The target is a GST N-terminal domain-containing protein.

Target sequence: MFVKALRVGLGQLIIFIDFITRPRKQQRPVAAQTQVEQAAKGLTLYQFHACPFCVKTRRTLRRLNVPVALRDAKNNEQDRQTLLEQGGKIKVPCLRIEENGQTTWMYESKVIIEYLDKRFAAA

Starting minibinder sequence: SREERIRILIEIVADRIRRYLLGDDDDGGEVYRRLVRRLRRRFERDYNGDDEDDMAVALMFAAQEAAEEIAEELQ

Structure prediction before any mutation:
């Protein structure tokens, strides 16, 4: 009981640490930001709100100013089932990439962050 | 400085965990000092760079571990 109550409170602690260490947003000319926002429509991040690796991925999205849709694979049963059935496993973070009629399910925060940096850092 | 920023963050996190564990109780700073020591040890084990995101994640894991260890010791 006490350990489980502590684990619930640890989620709040993780969000607090994220808040006091927040990175600055990247700024772009309006035309470039519009192109980024269009590209982001094909991207969806499946994540847990208080998972540190998911937080790291969301921090990357904030720093790059890329508005990717978020799905809550912890508390939303439909999103979790979609992740399992279409992605192959319930593991977060996972980035769903829909481009050119193709869908890719990219796991592992390091891989996802490298992809996001490569695609959007210079945009 | 970067080292000063890390020290301040550890102290802020240690105080936040202490308040969660003790509420209004006053133990003369014992839990706080134990938390600072555990946080610094774990953070230095896991973090050795200049990436702000890696620093934040290392602090998150250190905070989880330190809080769990101290909470168990207080039982």
């Amino acid at each position: 009981m006490f350990v489980k109550a502590l684990r619930v409170g640890l989620g709040q602690l993780i969000i607090f640490i994220d808040f006091i260490t927040r990175p600055r947003k990247q700024q772009r000319p309006v035309a470039a930001q519009t192109q980024v926002e269009q590209a982001a429509k094909g991207l969806t991040l499946y994540q847990f709100h208080a998972c540190p690796f998911c937080v790291k991925t969301r921090r990357t999205l904030r720093r790059l100013n890329v508005p990717v849709a978020l799905r809550d694979a912890k508390n939303n049963e439909q999103d979790r089932q979609t992740l399992l059935e279409q992605g192959g496993k319930i593991k977060v973070p996972c980035l769903r990439i829909e481009e050119n009629g193709q869908t890719t399910w990219m796991y592992e925060s390091k891989v996802i962050i490298e992809y996001l940096d490569k695609r959007f850092a210079a945009a | 400085s970067r080292e000063e920023r890390i020290r301040i963050l550890i102290e802020i996190v240690a105080d936040r965990i202490r308040r969660y564990l003790l509420g209004d109780d006053d133990d003369g700073g014992e839990v706080y000092r134990r938390l600072v020591r555990r946080l610094r040890r774990r953070f230095e084990r896991d973090y050795n760079g200049d990436d702000e995101d890696d620093m934040a994640v290392a602090l998150m894991f250190a905070a989880q571990e330190a809080a769990e260890e101290i909470a168990e010791e207080l039982q």

Every structure and binding effect described here is a computed prediction, not a measurement.

## Design 1: Lysine and tryptophans

Q: What does L59→K + F61→W + E68→W do to the starting binder, our first reference?

A: It is predicted to be strongly deleterious. In the reference, these helix 3 residues rest on the target: L59 on I17, F61 on P52 and F53, and E68 on L10. The mutant cannot be placed reliably, perhaps because it puts a charge against isoleucine and bulky rings where space is limited.

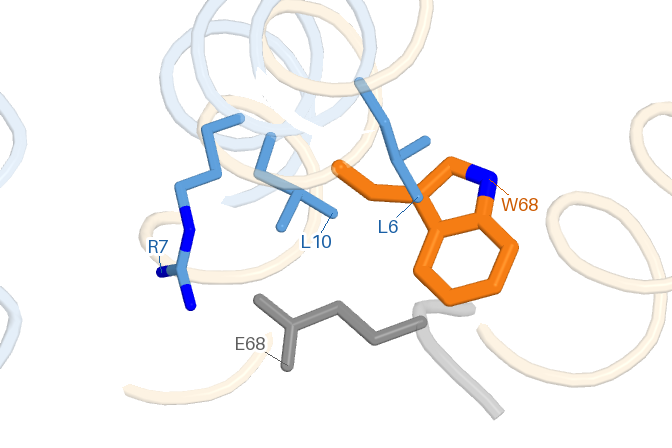
E68→W laid onto the reference pose, with the old side chain gray, the new one orange and target residues L6, R7 and L10 blue. Throughout, dashed lines are the polar contacts of just the one model drawn; the description keeps to bonds found in a majority of the models.

## Design 2: A more hydrophobic helix 3

Q: How does Q64→F + A71→L fare?

A: The calculation disfavors it. Binder Q64 touches target L10 and I14, whereas phenylalanine keeps only L10. Position 71 moves from target F2 to L6, binder E68 loses L10, and binder A56 gains T21. A rigid ring may fit poorly beside I14.

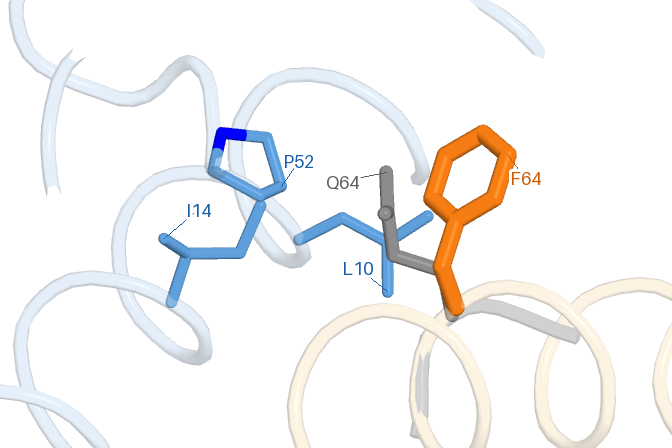
Q64→F near target L10, I14 and P52.

## Design 3: Glutamine and valines

Q: What follows from D53→Q + M60→V + Q75→V?

A: A much weaker binder is expected, with no dependable pose. Binder D53 normally forms salt bridges with target R59 and R63, which neutral glutamine cannot do. Binder M60 nestles among target I14, I17, D18, P52 and V55, a pocket that valine is probably too short to fill. The binder's terminal Q75 only grazes target F2.

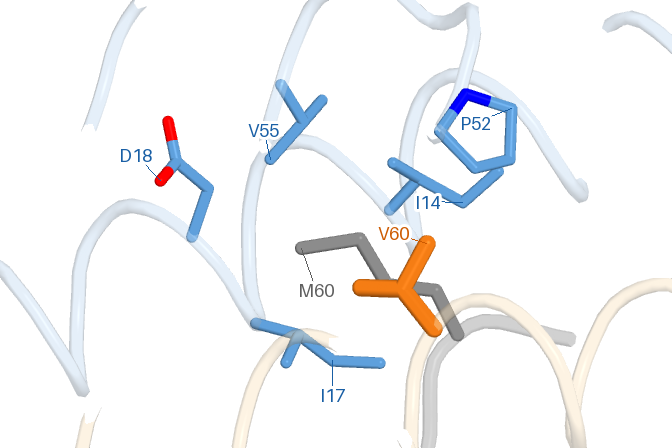
M60→V among target I14, I17, D18, P52 and V55.

## Design 4: Branched side chains

Q: What is the effect of R16→T + V57→I?

A: The pair is inferior by the score. Binder R16 lies against target F16, while the shorter threonine merely brushes F16 and L13, suggesting that arginine's length is useful. Isoleucine at 57 keeps valine's contact with target K56, but binder D53 stops packing there, and binder A56 picks up T21.

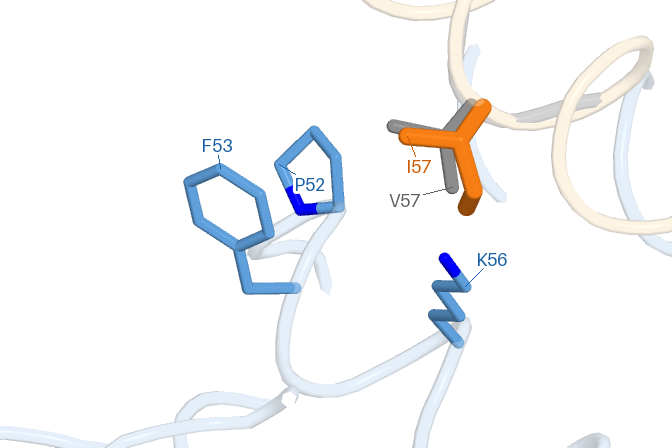
V57→I beside target P52, F53 and K56.

## Design 5: Proline and arginine

Q: How does the binder respond to R16→P + M60→R?

A: The change is heavily disfavored by the calculation, and no clear binding arrangement emerges. Proline may distort helix 1 where R16 meets target F16. Arginine at 60 would bring a charge into methionine's largely nonpolar pocket, probably a poor match even with target D18 nearby.

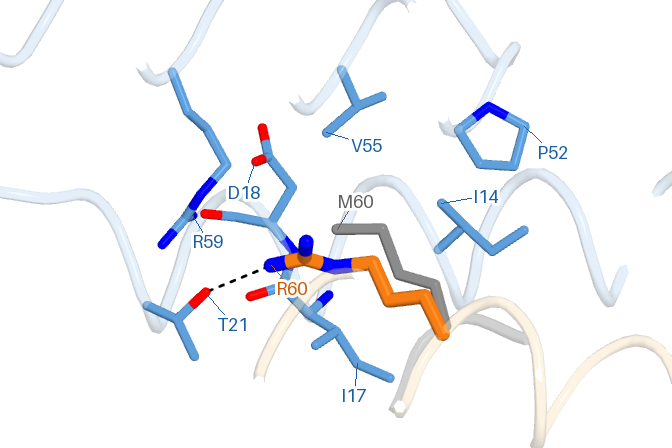
M60→R with target residues including I14, I17, D18 and V55.

## Design 6: Leucine and isoleucine

Q: Where does E52→L + F61→I stand against the reference?

A: It is predicted to be deleterious. Binder E52 only skims target T21 and R59, and leucine settles more closely against T21 and P23. However, isoleucine at 61 gives up phenylalanine's packing against target P52 and F53, hardly reaching F53. Losing the ring may outweigh the new contacts.

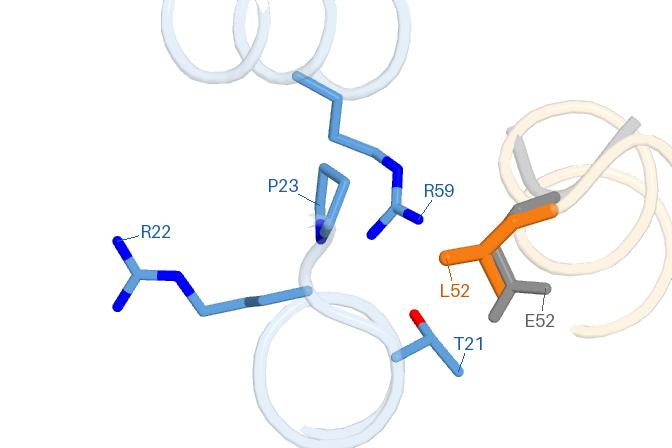
E52→L near target T21, R22, P23 and R59.

## Design 7: One larger, one smaller

Q: What happens with I12→W + M60→V?

A: This design is far inferior by the score, and its placement is uncertain. Tryptophan may crowd target F16, which binder I12 normally touches. Valine again shortens the side chain in the pocket by target I14 and V55, though neither design tests it alone.

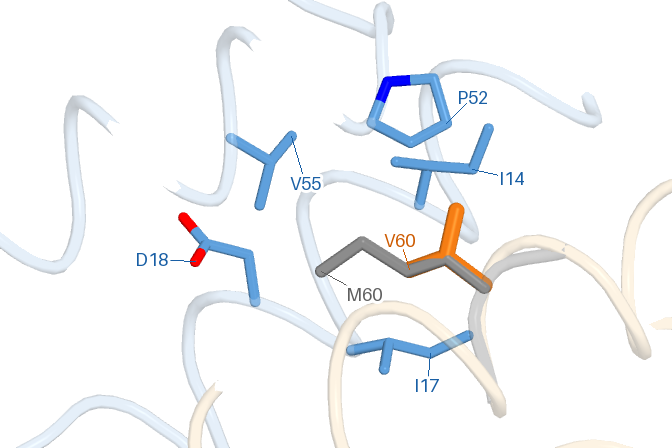
M60→V with target I14, I17, D18, P52 and V55.

## Design 8: Acids to tyrosines

Q: What does the calculation make of D53→Y + E68→Y?

A: It strongly disfavors the pair and finds no reliable pose. Tyrosine lacks the charge that pairs binder D53 with target R59 and R63, a plausible cost. Replacing binder E68, which lies against target L10, could also contribute.

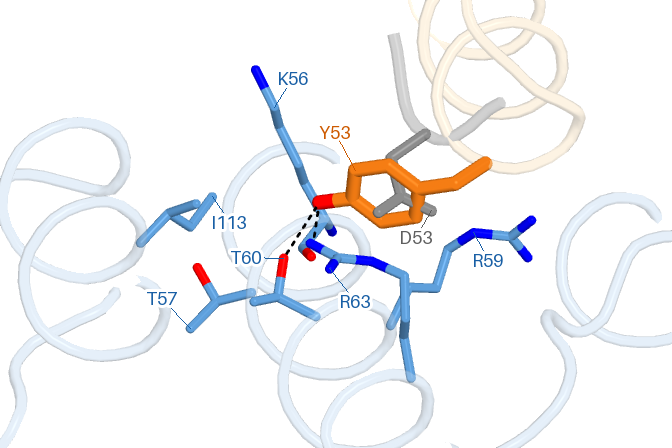
D53→Y with target residues including K56, R59, T60 and R63.

## Design 9: Tyrosine out, tyrosine in

Q: How does Y20→M + A71→Y compare?

A: It is predicted to be beneficial and becomes the reference. Binder Y20 touches target L6 and G9 and hydrogen-bonds to the backbone of A5; methionine retains only G9. Position 71 trades target F2 for L6, and binder R16 gains L13. The hydrogen bond seems dispensable here, possibly because the new packing compensates.

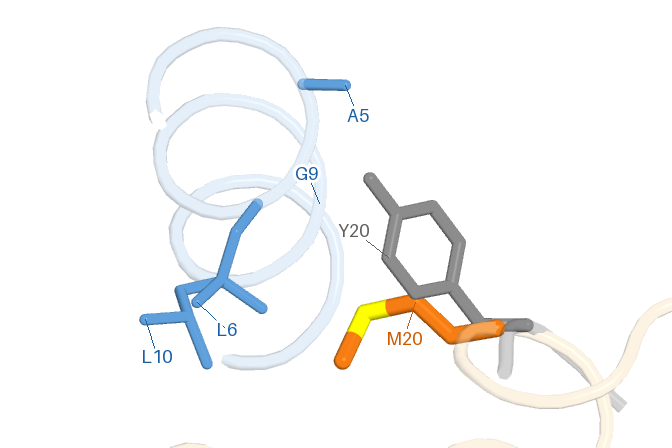
Y20→M beside target A5, L6, G9 and L10.

## Design 10: Polar residues at the margins

Q: What comes of E52→D + A67→Q?

A: The result is expected to be a weaker binder. Position 52 goes from grazing target T21 and R59 to grazing only R59. Glutamine at 67 adds a faint touch on target L13 to alanine's on L10. Elsewhere, binder R16 loses L13 and binder A56 gains T21. These small shifts offer no clear explanation.

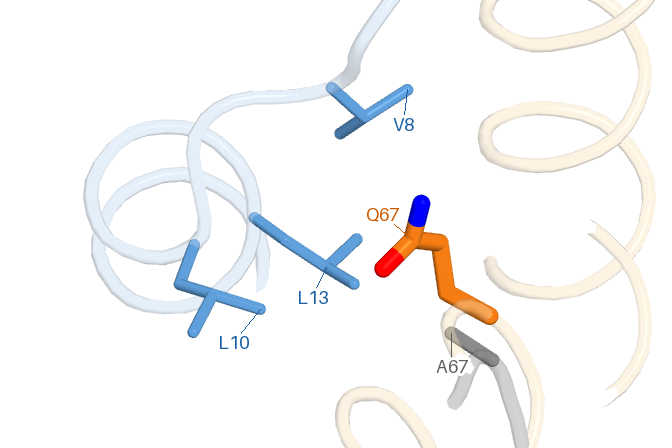
A67→Q near target V8, L10 and L13.

## Design 11: Threonine and leucine

Q: What is predicted for R5→T + M60→L?

A: The pair is strongly disfavored by the calculation, with no trustworthy pose. Binder R5 scarcely reaches target I20 and T21, so suspicion falls on position 60. Leucine is hydrophobic too, but its branched shape may not slip between target I14, I17 and V55 as flexible methionine does.

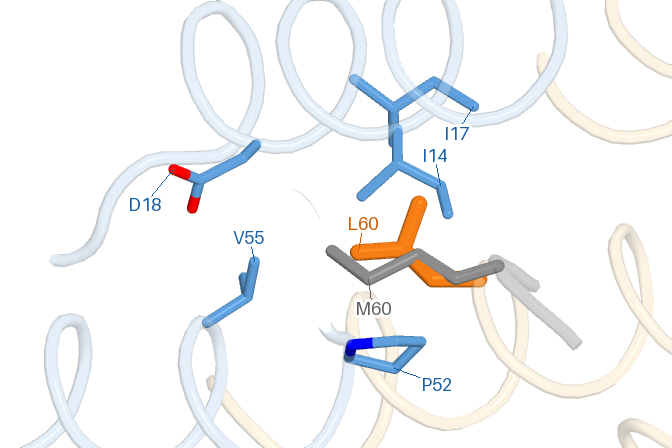
M60→L among target I14, I17, D18, P52 and V55.

## Design 12: Aromatics and an acid

Q: How does R16→Y + L59→F + A67→D turn out?

A: By the score it is far inferior, and the complex cannot be modelled with confidence. In the reference, binder R16 covers target L13 and F16, L59 meets I17, and A67 sits near L10. The rings may crowd this hydrophobic face, while aspartate would bring a charge close to it.

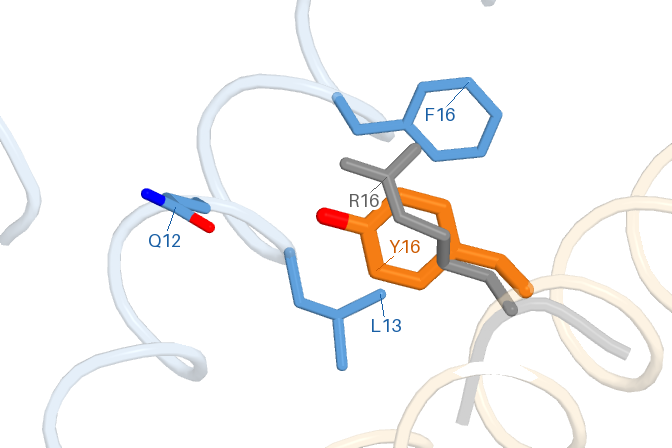
R16→Y beside target Q12, L13 and F16.

## Design 13: Aliphatic residues on helix 3

Q: What does A56→V + Y71→L bring?

A: The calculation favors it, and both mutations enter the reference. Binder A56 only brushes target I17, T21 and R59, whereas valine packs against T21 and R59, plausibly filling a small gap. Leucine at 71 preserves tyrosine's contact with target L6, and binder M55 loses T21. Either mutation could account for the gain.

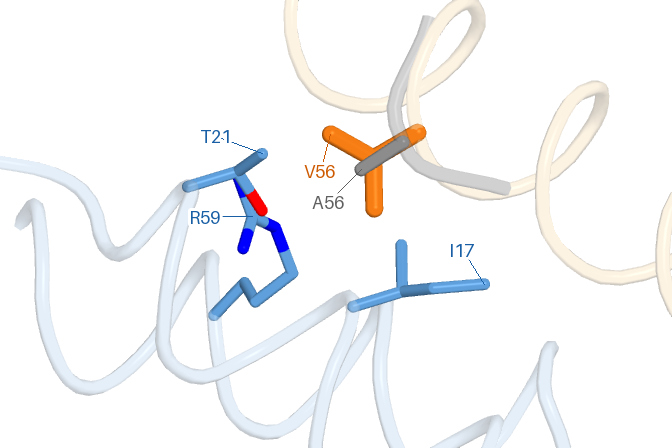
A56→V next to target I17, T21 and R59.

## Design 14: Large rings

Q: What is the outcome of R16→Y + D53→W + V56→Y?

A: It is predicted to be severely deleterious, leaving no convincing pose. Tryptophan cannot reproduce binder D53's salt bridges to target R59 and R63. Tyrosine may be too large for valine's niche by target T21, and at position 16 it may disturb packing against target L13 and F16.

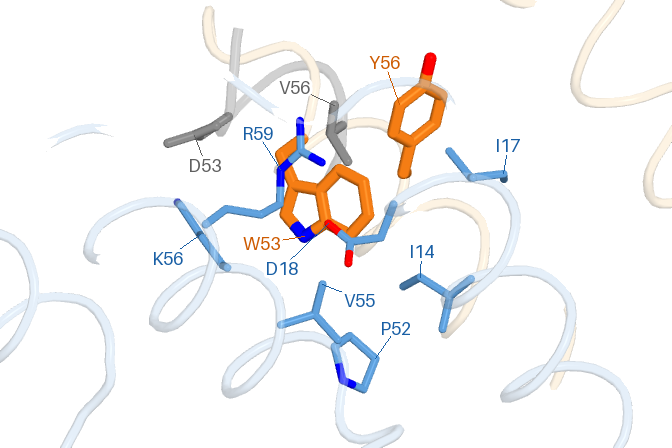
D53→W + V56→Y with target residues including I17, D18, K56 and R59.

## Design 15: Methionine and alanine

Q: Where does F61→M + L71→A land?

A: It is inferior to the reference by the score. Methionine at 61 makes no lasting contact, suggesting that target P52 and F53 prefer phenylalanine's flat ring. Alanine at 71 hardly reaches target L6, leucine's former partner. Binder M20 gains target L10, while binder A63 loses L13.

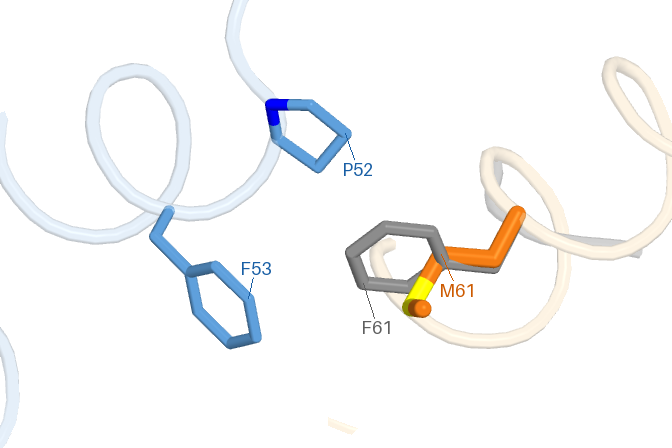
F61→M beside target P52 and F53.

## Design 16: Lysine and threonine

Q: How does R5→K + F61→T affect the binder?

A: The mutant is expected to be a much weaker binder. Lysine loses R5's light touch on target T21, and small, polar threonine loses P52 and F53. Binder I12, A63 and E68 also leave target F16, L13 and L10, respectively, although M20 gains L6 and L13 and A67 gains L10. The ring at 61 may help seat the whole interface.

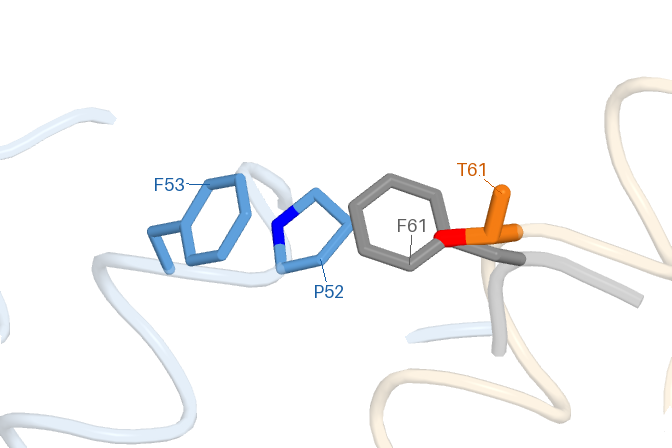
F61→T beside target P52 and F53.

## Design 17: Changes on helices 1 and 3

Q: What results from L21→E + Q64→M + L71→A?

A: This combination is superior by the score and becomes the reference. Methionine at 64 keeps glutamine's contact with target I14 and may suit that nonpolar partner better. Position 21 has no persistent target contact before or after, and position 71 lets go of target L6. Binder E68 gains a salt bridge with target R7, which may also help, while binder R16 loses L13. No single mutation can take the credit.

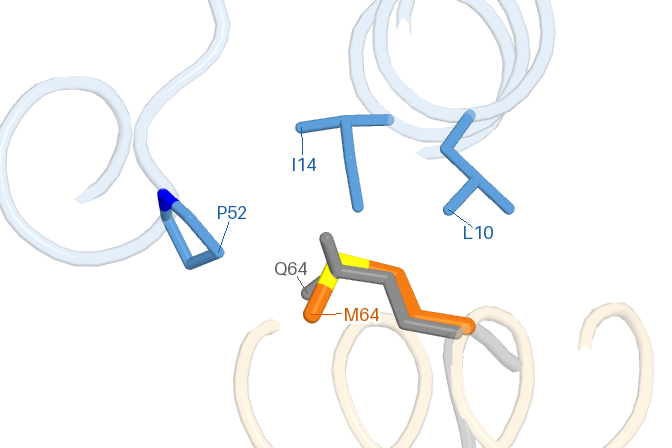
Q64→M near target L10, I14 and P52.

## What this target wants

Design 17 is the best overall, far superior to the start by the score and with a confidently predicted interface. It carries Y20→M + L21→E + A56→V + Q64→M, with position 71 back at alanine.

Final sequence: SREERIRILIEIVADRIRRMELGDDDDGGEVYRRLVRRLRRRFERDYNGDDEDDMVVALMFAAMEAAEEIAEELQ

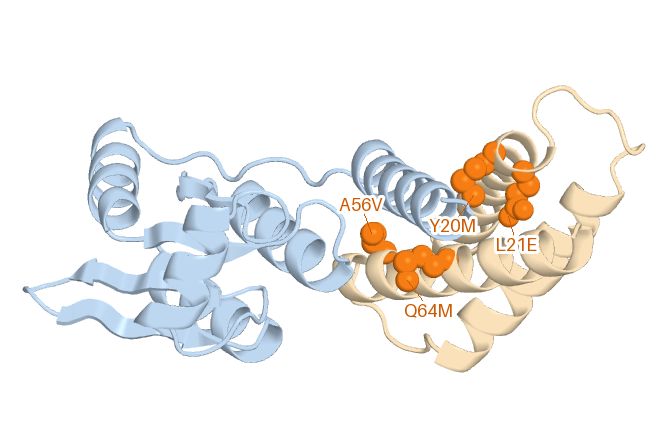
The final complex, with the target pale blue, the binder pale orange and side chains that differ from the start as orange spheres.

The predictions favor a largely hydrophobic binder face with well-placed acids. On helix 1, L9, I12, V13, R16, I17 and M20 cover the target from G9 to T21. On helix 3, the preference appears to be for flexible methionine at 60 in the pocket by target I14 and V55, and phenylalanine at 61 against target P52 and F53. Nonpolar V56, V57, L59, A63 and M64 surround them. Acidic binder residues meet the target's positive charges: D53 pairs with R59 and R63, D54 with K56, and E68 with R7. Binder position 71 shows no consistent preference.

The predictions disfavor designs that replace binder M60 or F61, even with other hydrophobic residues, remove the charge at 53 or 68, or substitute R16 or L59. Because every design changes several residues together, these preferences for individual positions remain inferences.